Minibinder substitutions against a Xanthomonas oryzae Tox-REase-5 protein

The target was the Tox-REase-5 domain-containing protein from Xanthomonas oryzae, possibly a single domain of it.

Target sequence: MPRARFAYGKQLPWLRDGANQVSEWNYSGVGFDGFWRSNCTAVEAKAEYQQFFDEIGRPKWPFVREKVVRGWALQKDRQKNVIINARDPAKLQWHFKYYSCWLAANQAFGADKIICHHTP

Starting binder: MLTEKDVEKILSKRFSPKQVEEFLKIAKESGMLEKFLESEKFLKVIVDYVEEKGEDIEDFFKKHGLR

Co-folded model of the target and the binder:
């Protein structure tokens, strides 16, 4: 199922539970969940991962660290690379619906943790 | 919420018919099927991981404490 694609001024996908299917945004072969035109921000939304982490952001199972946490880091790096090299500067933001998921990413992303936002 | 048929369809995209049968059998026996019905993301992450690693399905469930 495609993720919500944002137009100017729209809220995050999980805050709008409409019947309409939303499209991902693709740039230089790398996918994003949306783009906020008002502040030139490419957006990644993580809203379905609460089952993978405990309340303090620790992976519940060994495969989660390798597949989910590492996967997020790799995805974030790919997205950063295309955004940083874009002719028109843009920001990258990751928005997490659940606090535990934000904690996990915040701990894993090191200096890039500034990209992560908890957006309930 | 997924149905069991939805789960079977997702599994069939990545696994052989024999693997699909084995996965569903273990998921039912372990109580994990209900979690897969509730979360397509949970199921897809697991399927991608198992396929990527080439792990035996029973060994995966055992090694990661899912059964």
């Amino acid at each position: 199922m495609p993720r919500a694609r944002f137009a100017y001024g729209k809220q995050l996908p999980w805050l709008r539970d409409g019947a309409n299917q939303v499209s991902e945004w693709n740039y230089s072969g790398v996918g994003f969940d949306g783009f906020w035109r008002s502040n030139c921000t490419a957006v990644e939304a993580k809203a379905e991962y609460q089952q993978f982490f405990d309340e303090i952001g620790r992976p519940k199972w060994p495969f989660v660290r390798e597949k989910v946490v590492r996967g997020w880091a790799l995805q974030k790096d790919r997205q950063k690379n295309v955004i940083i090299n874009a002719r028109d500067p843009a920001k990258l933001q990751w928005h997490f619906k659940y606090y535990s998921c934000w904690l996990a990413a915040n701990q894993a992303f090191g200096a890039d943790k500034i990209i992560c936002h908890h957006t309930p | 919420m997924l149905t069991e048929k939805d789960v079977e369809k997702i599994l069939s995209k990545r696994f052989s018919p024999k693997q699909v049968e084995e996965f569903l059998k273990i998921a039912k026996e372990s109580g994990m099927l209900e979690k897969f019905l509730e979360s397509e993301k949970f199921l897809k992450v697991i399927v991608d991981y198992v396929e990527e690693k080439g792990e035996d399905i029973e060994d995966f469930f055992k090694k990661h404490g899912l059964r």

Every structure here was computed, and every statement about binding was inferred from those predictions rather than measured.

1. The first round tried F42→S in the binder's fourth helix, where the phenyl ring lay against target Q51, F52 and W61. This was predicted to destabilize the complex severely. Serine hydrogen-bonded to Q51 and still touched F52, but no longer reached W61. A small polar group was probably a poor filler for the space beside these aromatic rings.

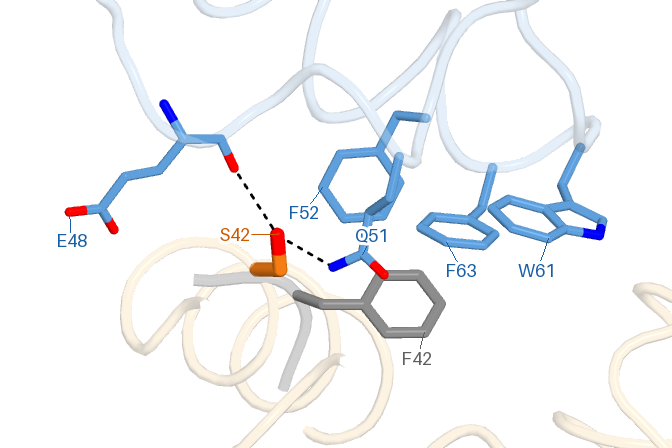
F42→S near target Q51, F52, W61 and F63, with the old side chain in gray, the new one in orange and target residues in blue. The close-ups each come from a single predicted structure, whose polar contacts are dashed; only those that persist from model to model count as bonds in the text.

2. Binder L66, in the loop at the C-terminus, rested on target W61. The substitution L66→I was expected to hurt. Isoleucine still met W61, and binder M32 joined it there, while binder V45 lost touch with target F63. Branching closer to the backbone may have shifted the fit, though the contacts gave no clear explanation.

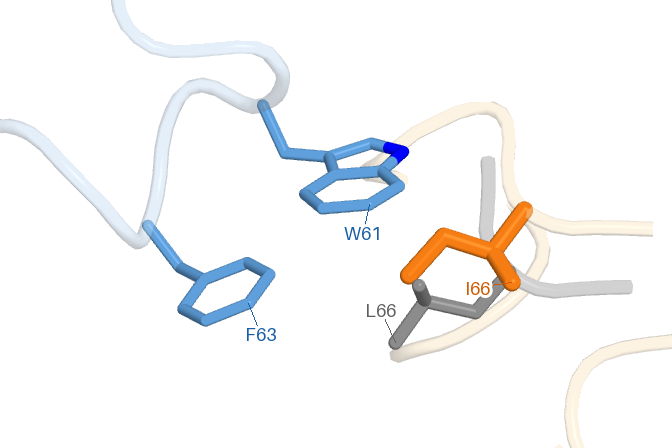
L66→I with target W61 and F63.

3. F42→Q returned to the binder ring lying against target Q51, F52 and W61. The prediction was a less stable complex, though the penalty was milder than with serine. Glutamine kept Q51 and F52 but also missed W61. Its length probably filled more of the space, while its amide remained a poor partner for a nonpolar surface.

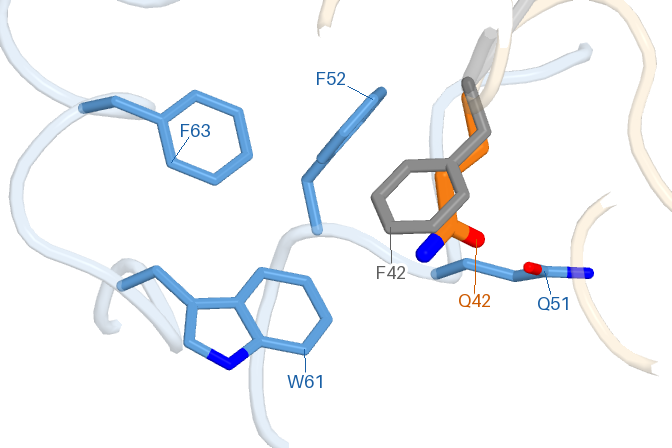
F42→Q with target Q51, F52, W61 and F63.

4. In the binder's fifth helix, F60 sat against target F63. F60→M was predicted to destabilize the complex. Methionine found no consistent target partner, although binder F42 and L66 now touched F63. A flexible chain apparently could not stand in for a broad, rigid ring, even though both were hydrophobic.

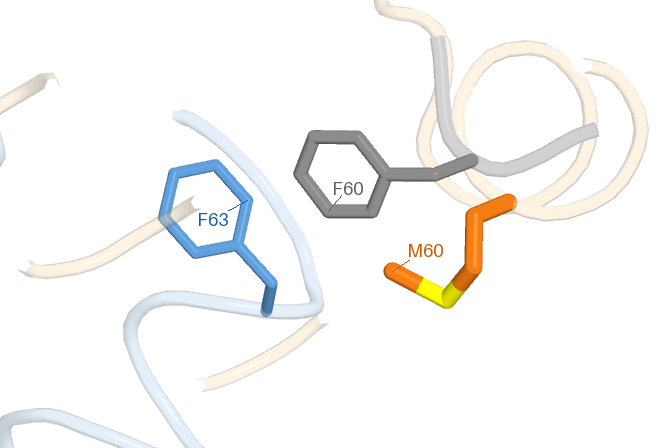
F60→M with target F63.

5. Y49→R replaced a tyrosine in the binder's fourth helix that lay along target F63, E66 and K67 and hydrogen-bonded to E66. It was expected to hurt badly. The binder could no longer be placed reliably, so there were no new contacts to interpret. Losing the ring and bringing a positive charge near K67 were both plausible causes.

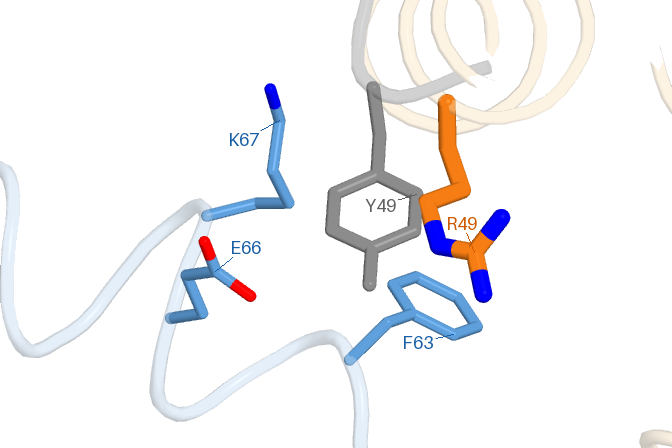
Y49→R with target F63, E66 and K67.

6. V45→M/L66→V changed the binder valine nestled among target F52, F63 and K67, along with the leucine on target W61. Together they were predicted to destabilize the complex greatly, and the model gave no trustworthy binding arrangement. Methionine might have crowded its site, or valine might have been too short for W61, but the paired change could not separate these possibilities.

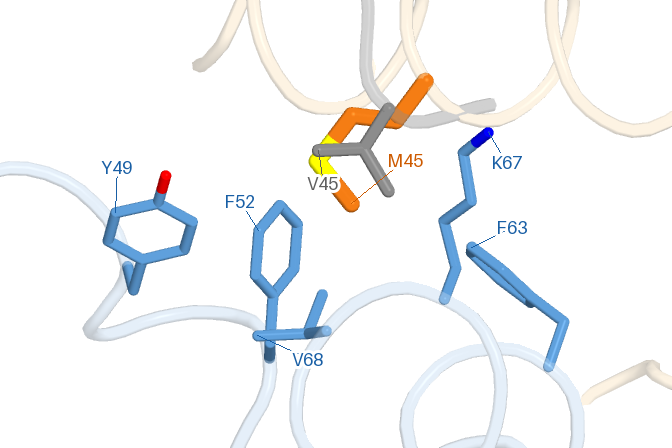
V45→M with target Y49, F52, F63, K67 and V68.

7. Next came S39→G/D48→E. Binder S39, in the loop before the fourth helix, hydrogen-bonded to target Q51, while D48 within that helix only grazed target K67. The pair was expected to help and became the running best. The longer E48 formed a salt bridge with K67. G39 hardly met Q51, but binder E38 and the backbone of K35 now hydrogen-bonded to it, and binder K41 reached target F52. Glycine may have let the loop settle differently, although neither substitution could be credited alone.

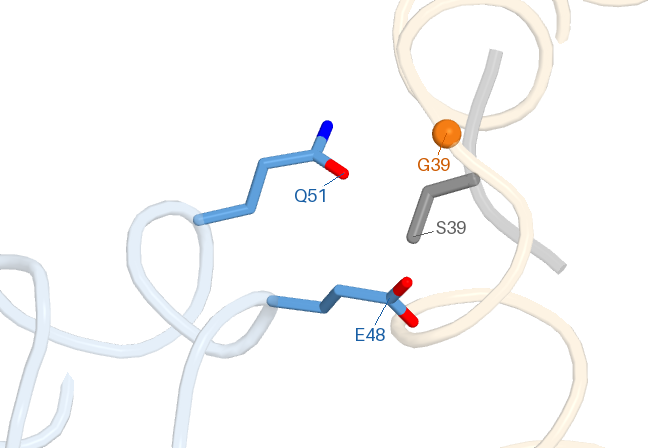
S39→G with target E48 and Q51.

8. Binder H64, in the fifth helix, touched target P62 and F63 and hydrogen-bonded to the F63 backbone. H64→Q was predicted to stabilize the complex and was carried forward in the running best. Glutamine preserved those interactions and added target W61, which binder M32 also reached. The flexible amide probably fitted this edge better while still satisfying the backbone. That apparently outweighed binder V45 slipping off target F63 and K67, and binder K35 approaching the similarly charged target K60.

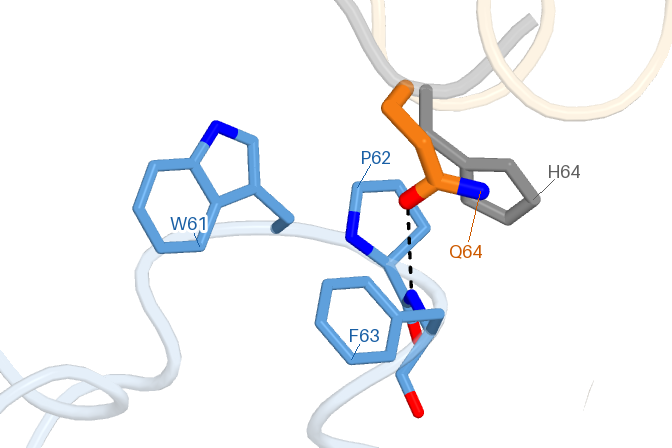
H64→Q with target W61, P62 and F63.

9. Y49→F removed the hydroxyl from the binder ring that contacted target F63, E66 and K67 and hydrogen-bonded to E66. Predicted stability was essentially unchanged, and the running best kept tyrosine. Phenylalanine lost the hydrogen bond but held the same neighbors, and binder V45 regained F63. Taken with the arginine result, this suggested that the ring mattered more than its hydroxyl.

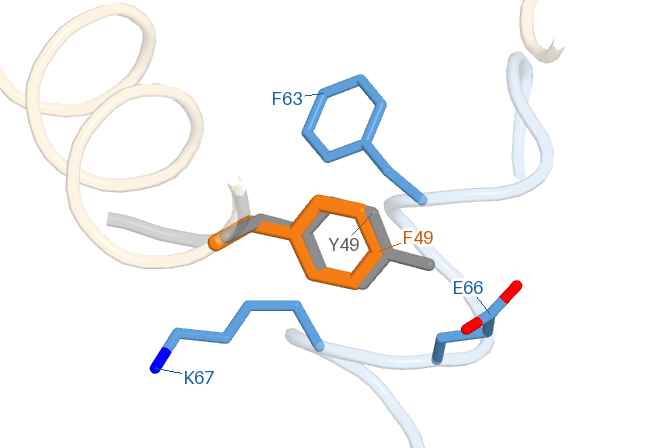
Y49→F with target F63, E66 and K67.

10. In the binder's third helix, K35 leaned on target W61, sat near the positive target K60 and hydrogen-bonded through its backbone to target Q51. K35→Y was expected neither to help nor to hurt, and was not kept. Tyrosine removed the like-charge pairing, retained W61 and the hydrogen bond, and added packing on Q51. The nearby charges had probably cost little, and a backbone bond did not require a particular side chain.

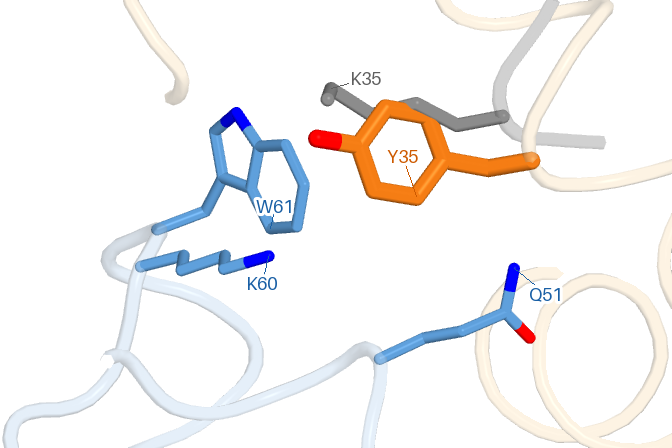
K35→Y with target Q51, K60 and W61.

11. Q64→F exchanged the binder amide that touched target W61, P62 and F63 and bonded to the F63 backbone. A large loss of stability was predicted. Phenylalanine touched the same residues, and its own backbone hydrogen-bonded to W61, but the bond to F63 vanished. Binder M32 and K35 also came away from W61. This position seemed to need a polar tip despite its hydrophobic surroundings.

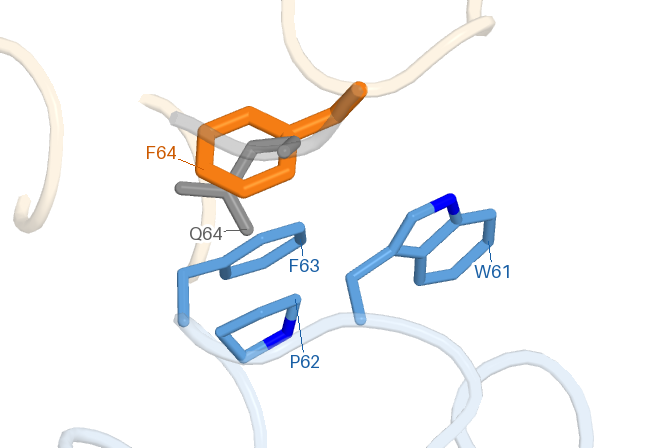
Q64→F with target W61, P62 and F63.

12. The binder ring resting on target F63 was changed again with F60→S. This was expected to hurt a great deal. Serine made no lasting target contact. Although binder V45 picked up target F63, K67 and V68, the binder lost its E48 salt bridge, its Y49 hydrogen bond and the Q64 contact with target W61. The ring at 60 probably helped position its neighbors as well as covering F63.

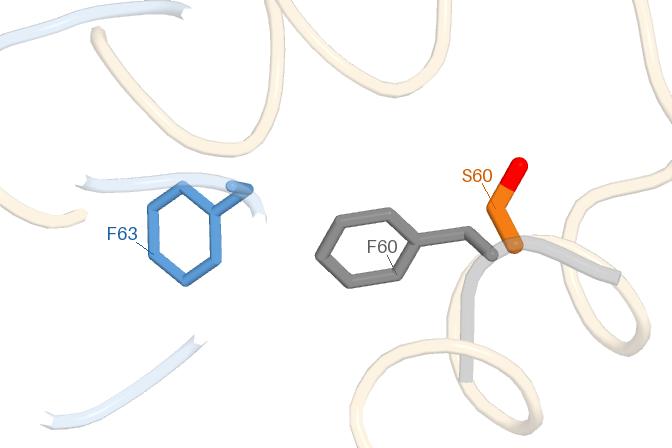
F60→S with target F63.

13. K35→R/K41→R altered the binder lysine beside target Q51, K60 and W61, and another in the fourth helix that lay on target E48, Y49 and F52 and hydrogen-bonded to that tyrosine. No real change in stability was predicted, so both lysines stayed. R35 reproduced the old contacts. R41 kept its packing and traded the hydrogen bond for a salt bridge with target E48, but approached the positive target R5. These gains and costs may have canceled.

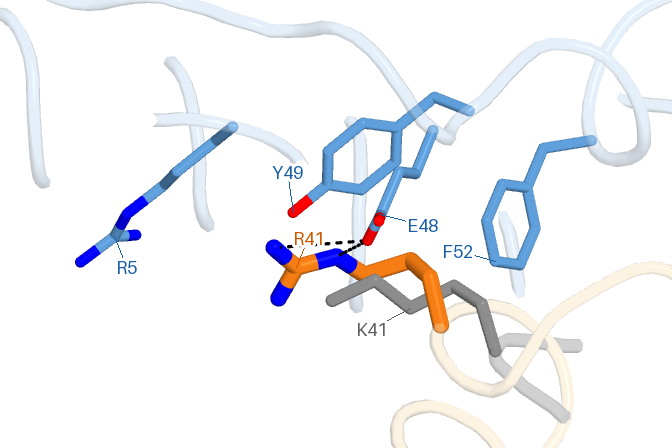
K41→R with target R5, E48, Y49 and F52.

14. E48→L replaced the binder glutamate that formed a salt bridge with target K67. The expected effect was neutral, and the running best retained glutamate. Leucine only brushed K67, so the bridge appeared dispensable. This hinted that the gain in round 7 had owed more to the glycine, or to removing aspartate, than to that charge pair.

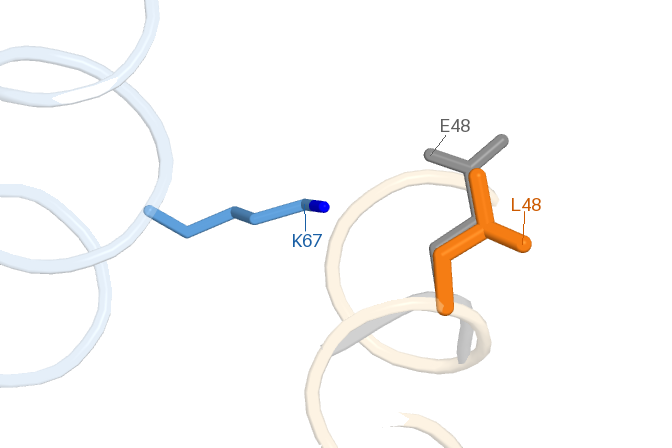
E48→L with target K67.

15. With L66→R, the binder leucine on target W61 gave way to a long, charged side chain. The complex was predicted to be far less stable. Arginine held no persistent contact with the target, and renewed packing of binder V45 on target F63 and K67 did not compensate. Together with the isoleucine result, this suggested that W61 favored both leucine's nonpolar surface and its particular shape.

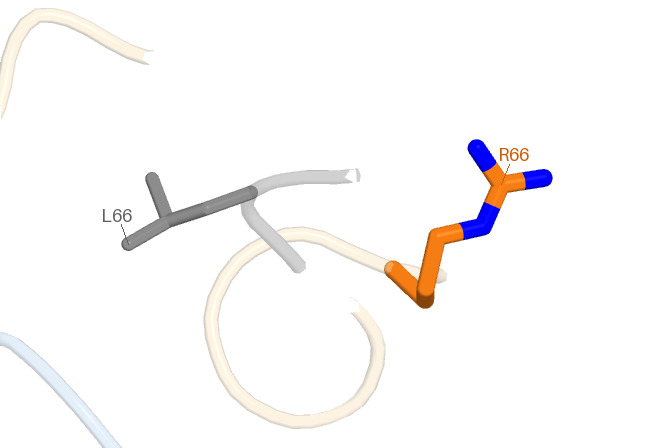
L66→R, with the old binder laid onto the new pose and no target residue close enough to be drawn.

16. By this round, binder F42 touched target F63 as well as Q51, F52 and W61. F42→L was predicted to stabilize the complex, and it entered the running best. Leucine gave up F63 but kept the others, including the W61 contact that serine and glutamine had lost. Binder K35 also no longer sat close to target K60. The site apparently needed a hydrophobic side chain, and leucine may have fitted more comfortably than a ring.

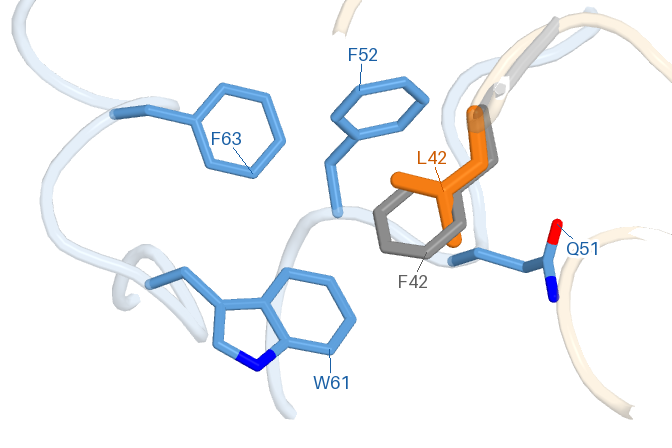
F42→L with target Q51, F52, W61 and F63.

17. F60→W enlarged the binder ring that sat against target F63. It was expected to make little difference and was not adopted. Tryptophan maintained the F63 contact, and binder E48 gained packing on target K67. Set beside methionine and serine, this pointed to a preference for an aromatic side chain, with no reward for extra size.

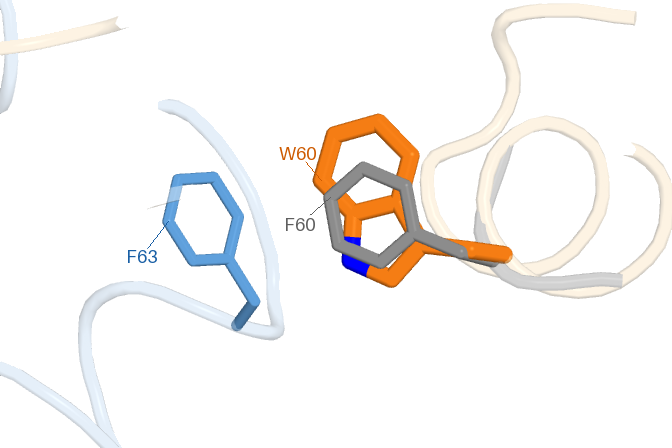
F60→W with target F63.

18. Q64→L was tried at the binder glutamine that contacted target W61, P62 and F63 and hydrogen-bonded to the F63 backbone. The prediction was a sharply destabilized complex. Leucine still touched W61 and F63 but lost P62 and the hydrogen bond, and binder L66 left W61. Binder K41 swapped its hydrogen bond for a salt bridge with target E48. Since leucine is close to glutamine in size, the missing polar group was a likelier cause than bulk.

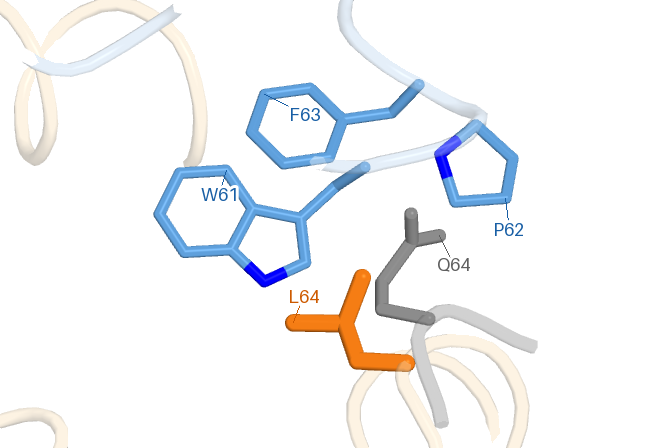
Q64→L with target W61, P62 and F63.

19. G39→W/I46→Y changed the binder's loop glycine, which skimmed target Q51, and the fourth-helix isoleucine lying on target F63. The combination was expected to hurt considerably. W39 packed on Q51, but binder L42 and the K35 backbone lost their hold on that residue. Y46 scarcely reached F63, and the salt bridge from binder E48 to target K67 disappeared. The added bulk probably shifted the binder, though either substitution could have been responsible.

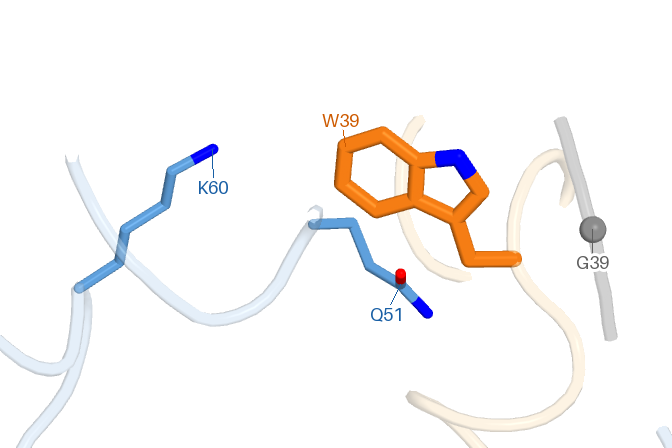
G39→W with target Q51 and K60.

The overall best design came from round 16 and carried S39→G/F42→L/D48→E/H64→Q. It was predicted to form a far more stable complex than the starting binder, with a confidently modelled interface.

Final binder: MLTEKDVEKILSKRFSPKQVEEFLKIAKESGMLEKFLEGEKLLKVIVEYVEEKGEDIEDFFKKQGLR

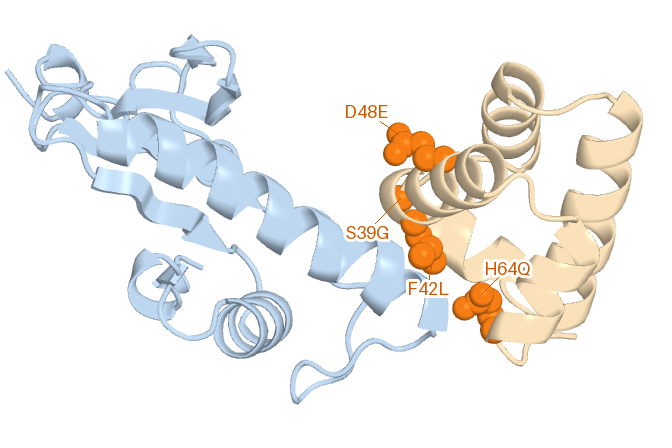
The whole final complex, with the target in pale blue, the binder in pale orange and the side chains that differ from the start as orange spheres.

The predictions favored a binder that covered the target's aromatic F52, W61 and F63 with well-fitted nonpolar side chains. That meant leucine at binder 42 against F52 and W61, leucine at 66 on W61, and aromatic rings at 49 and 60 against F63. Tyrosine or phenylalanine served at 49, and phenylalanine or tryptophan at 60. Binder V45 and I46 completed this surface, although neither was changed in isolation. Position 64 called for a polar side chain able to hydrogen-bond to the target F63 backbone, with glutamine preferred over histidine.

Around that core, the favored design had glycine at 39, with binder E38 and the K35 backbone bonding to target Q51. Positions 35, 41 and 48 tolerated the alternatives tried, apart from a possible preference against aspartate at 48. Binder E52 and K53 paired with target K67 and E66, but their contribution went untested.

The predictions argued against polar residues at 42, nonaromatic ones at 60, arginine at 49 or 66, isoleucine at 66 and hydrophobic replacements at 64. They also disfavored enlarging 39 and 46 together, and pairing methionine at 45 with valine at 66.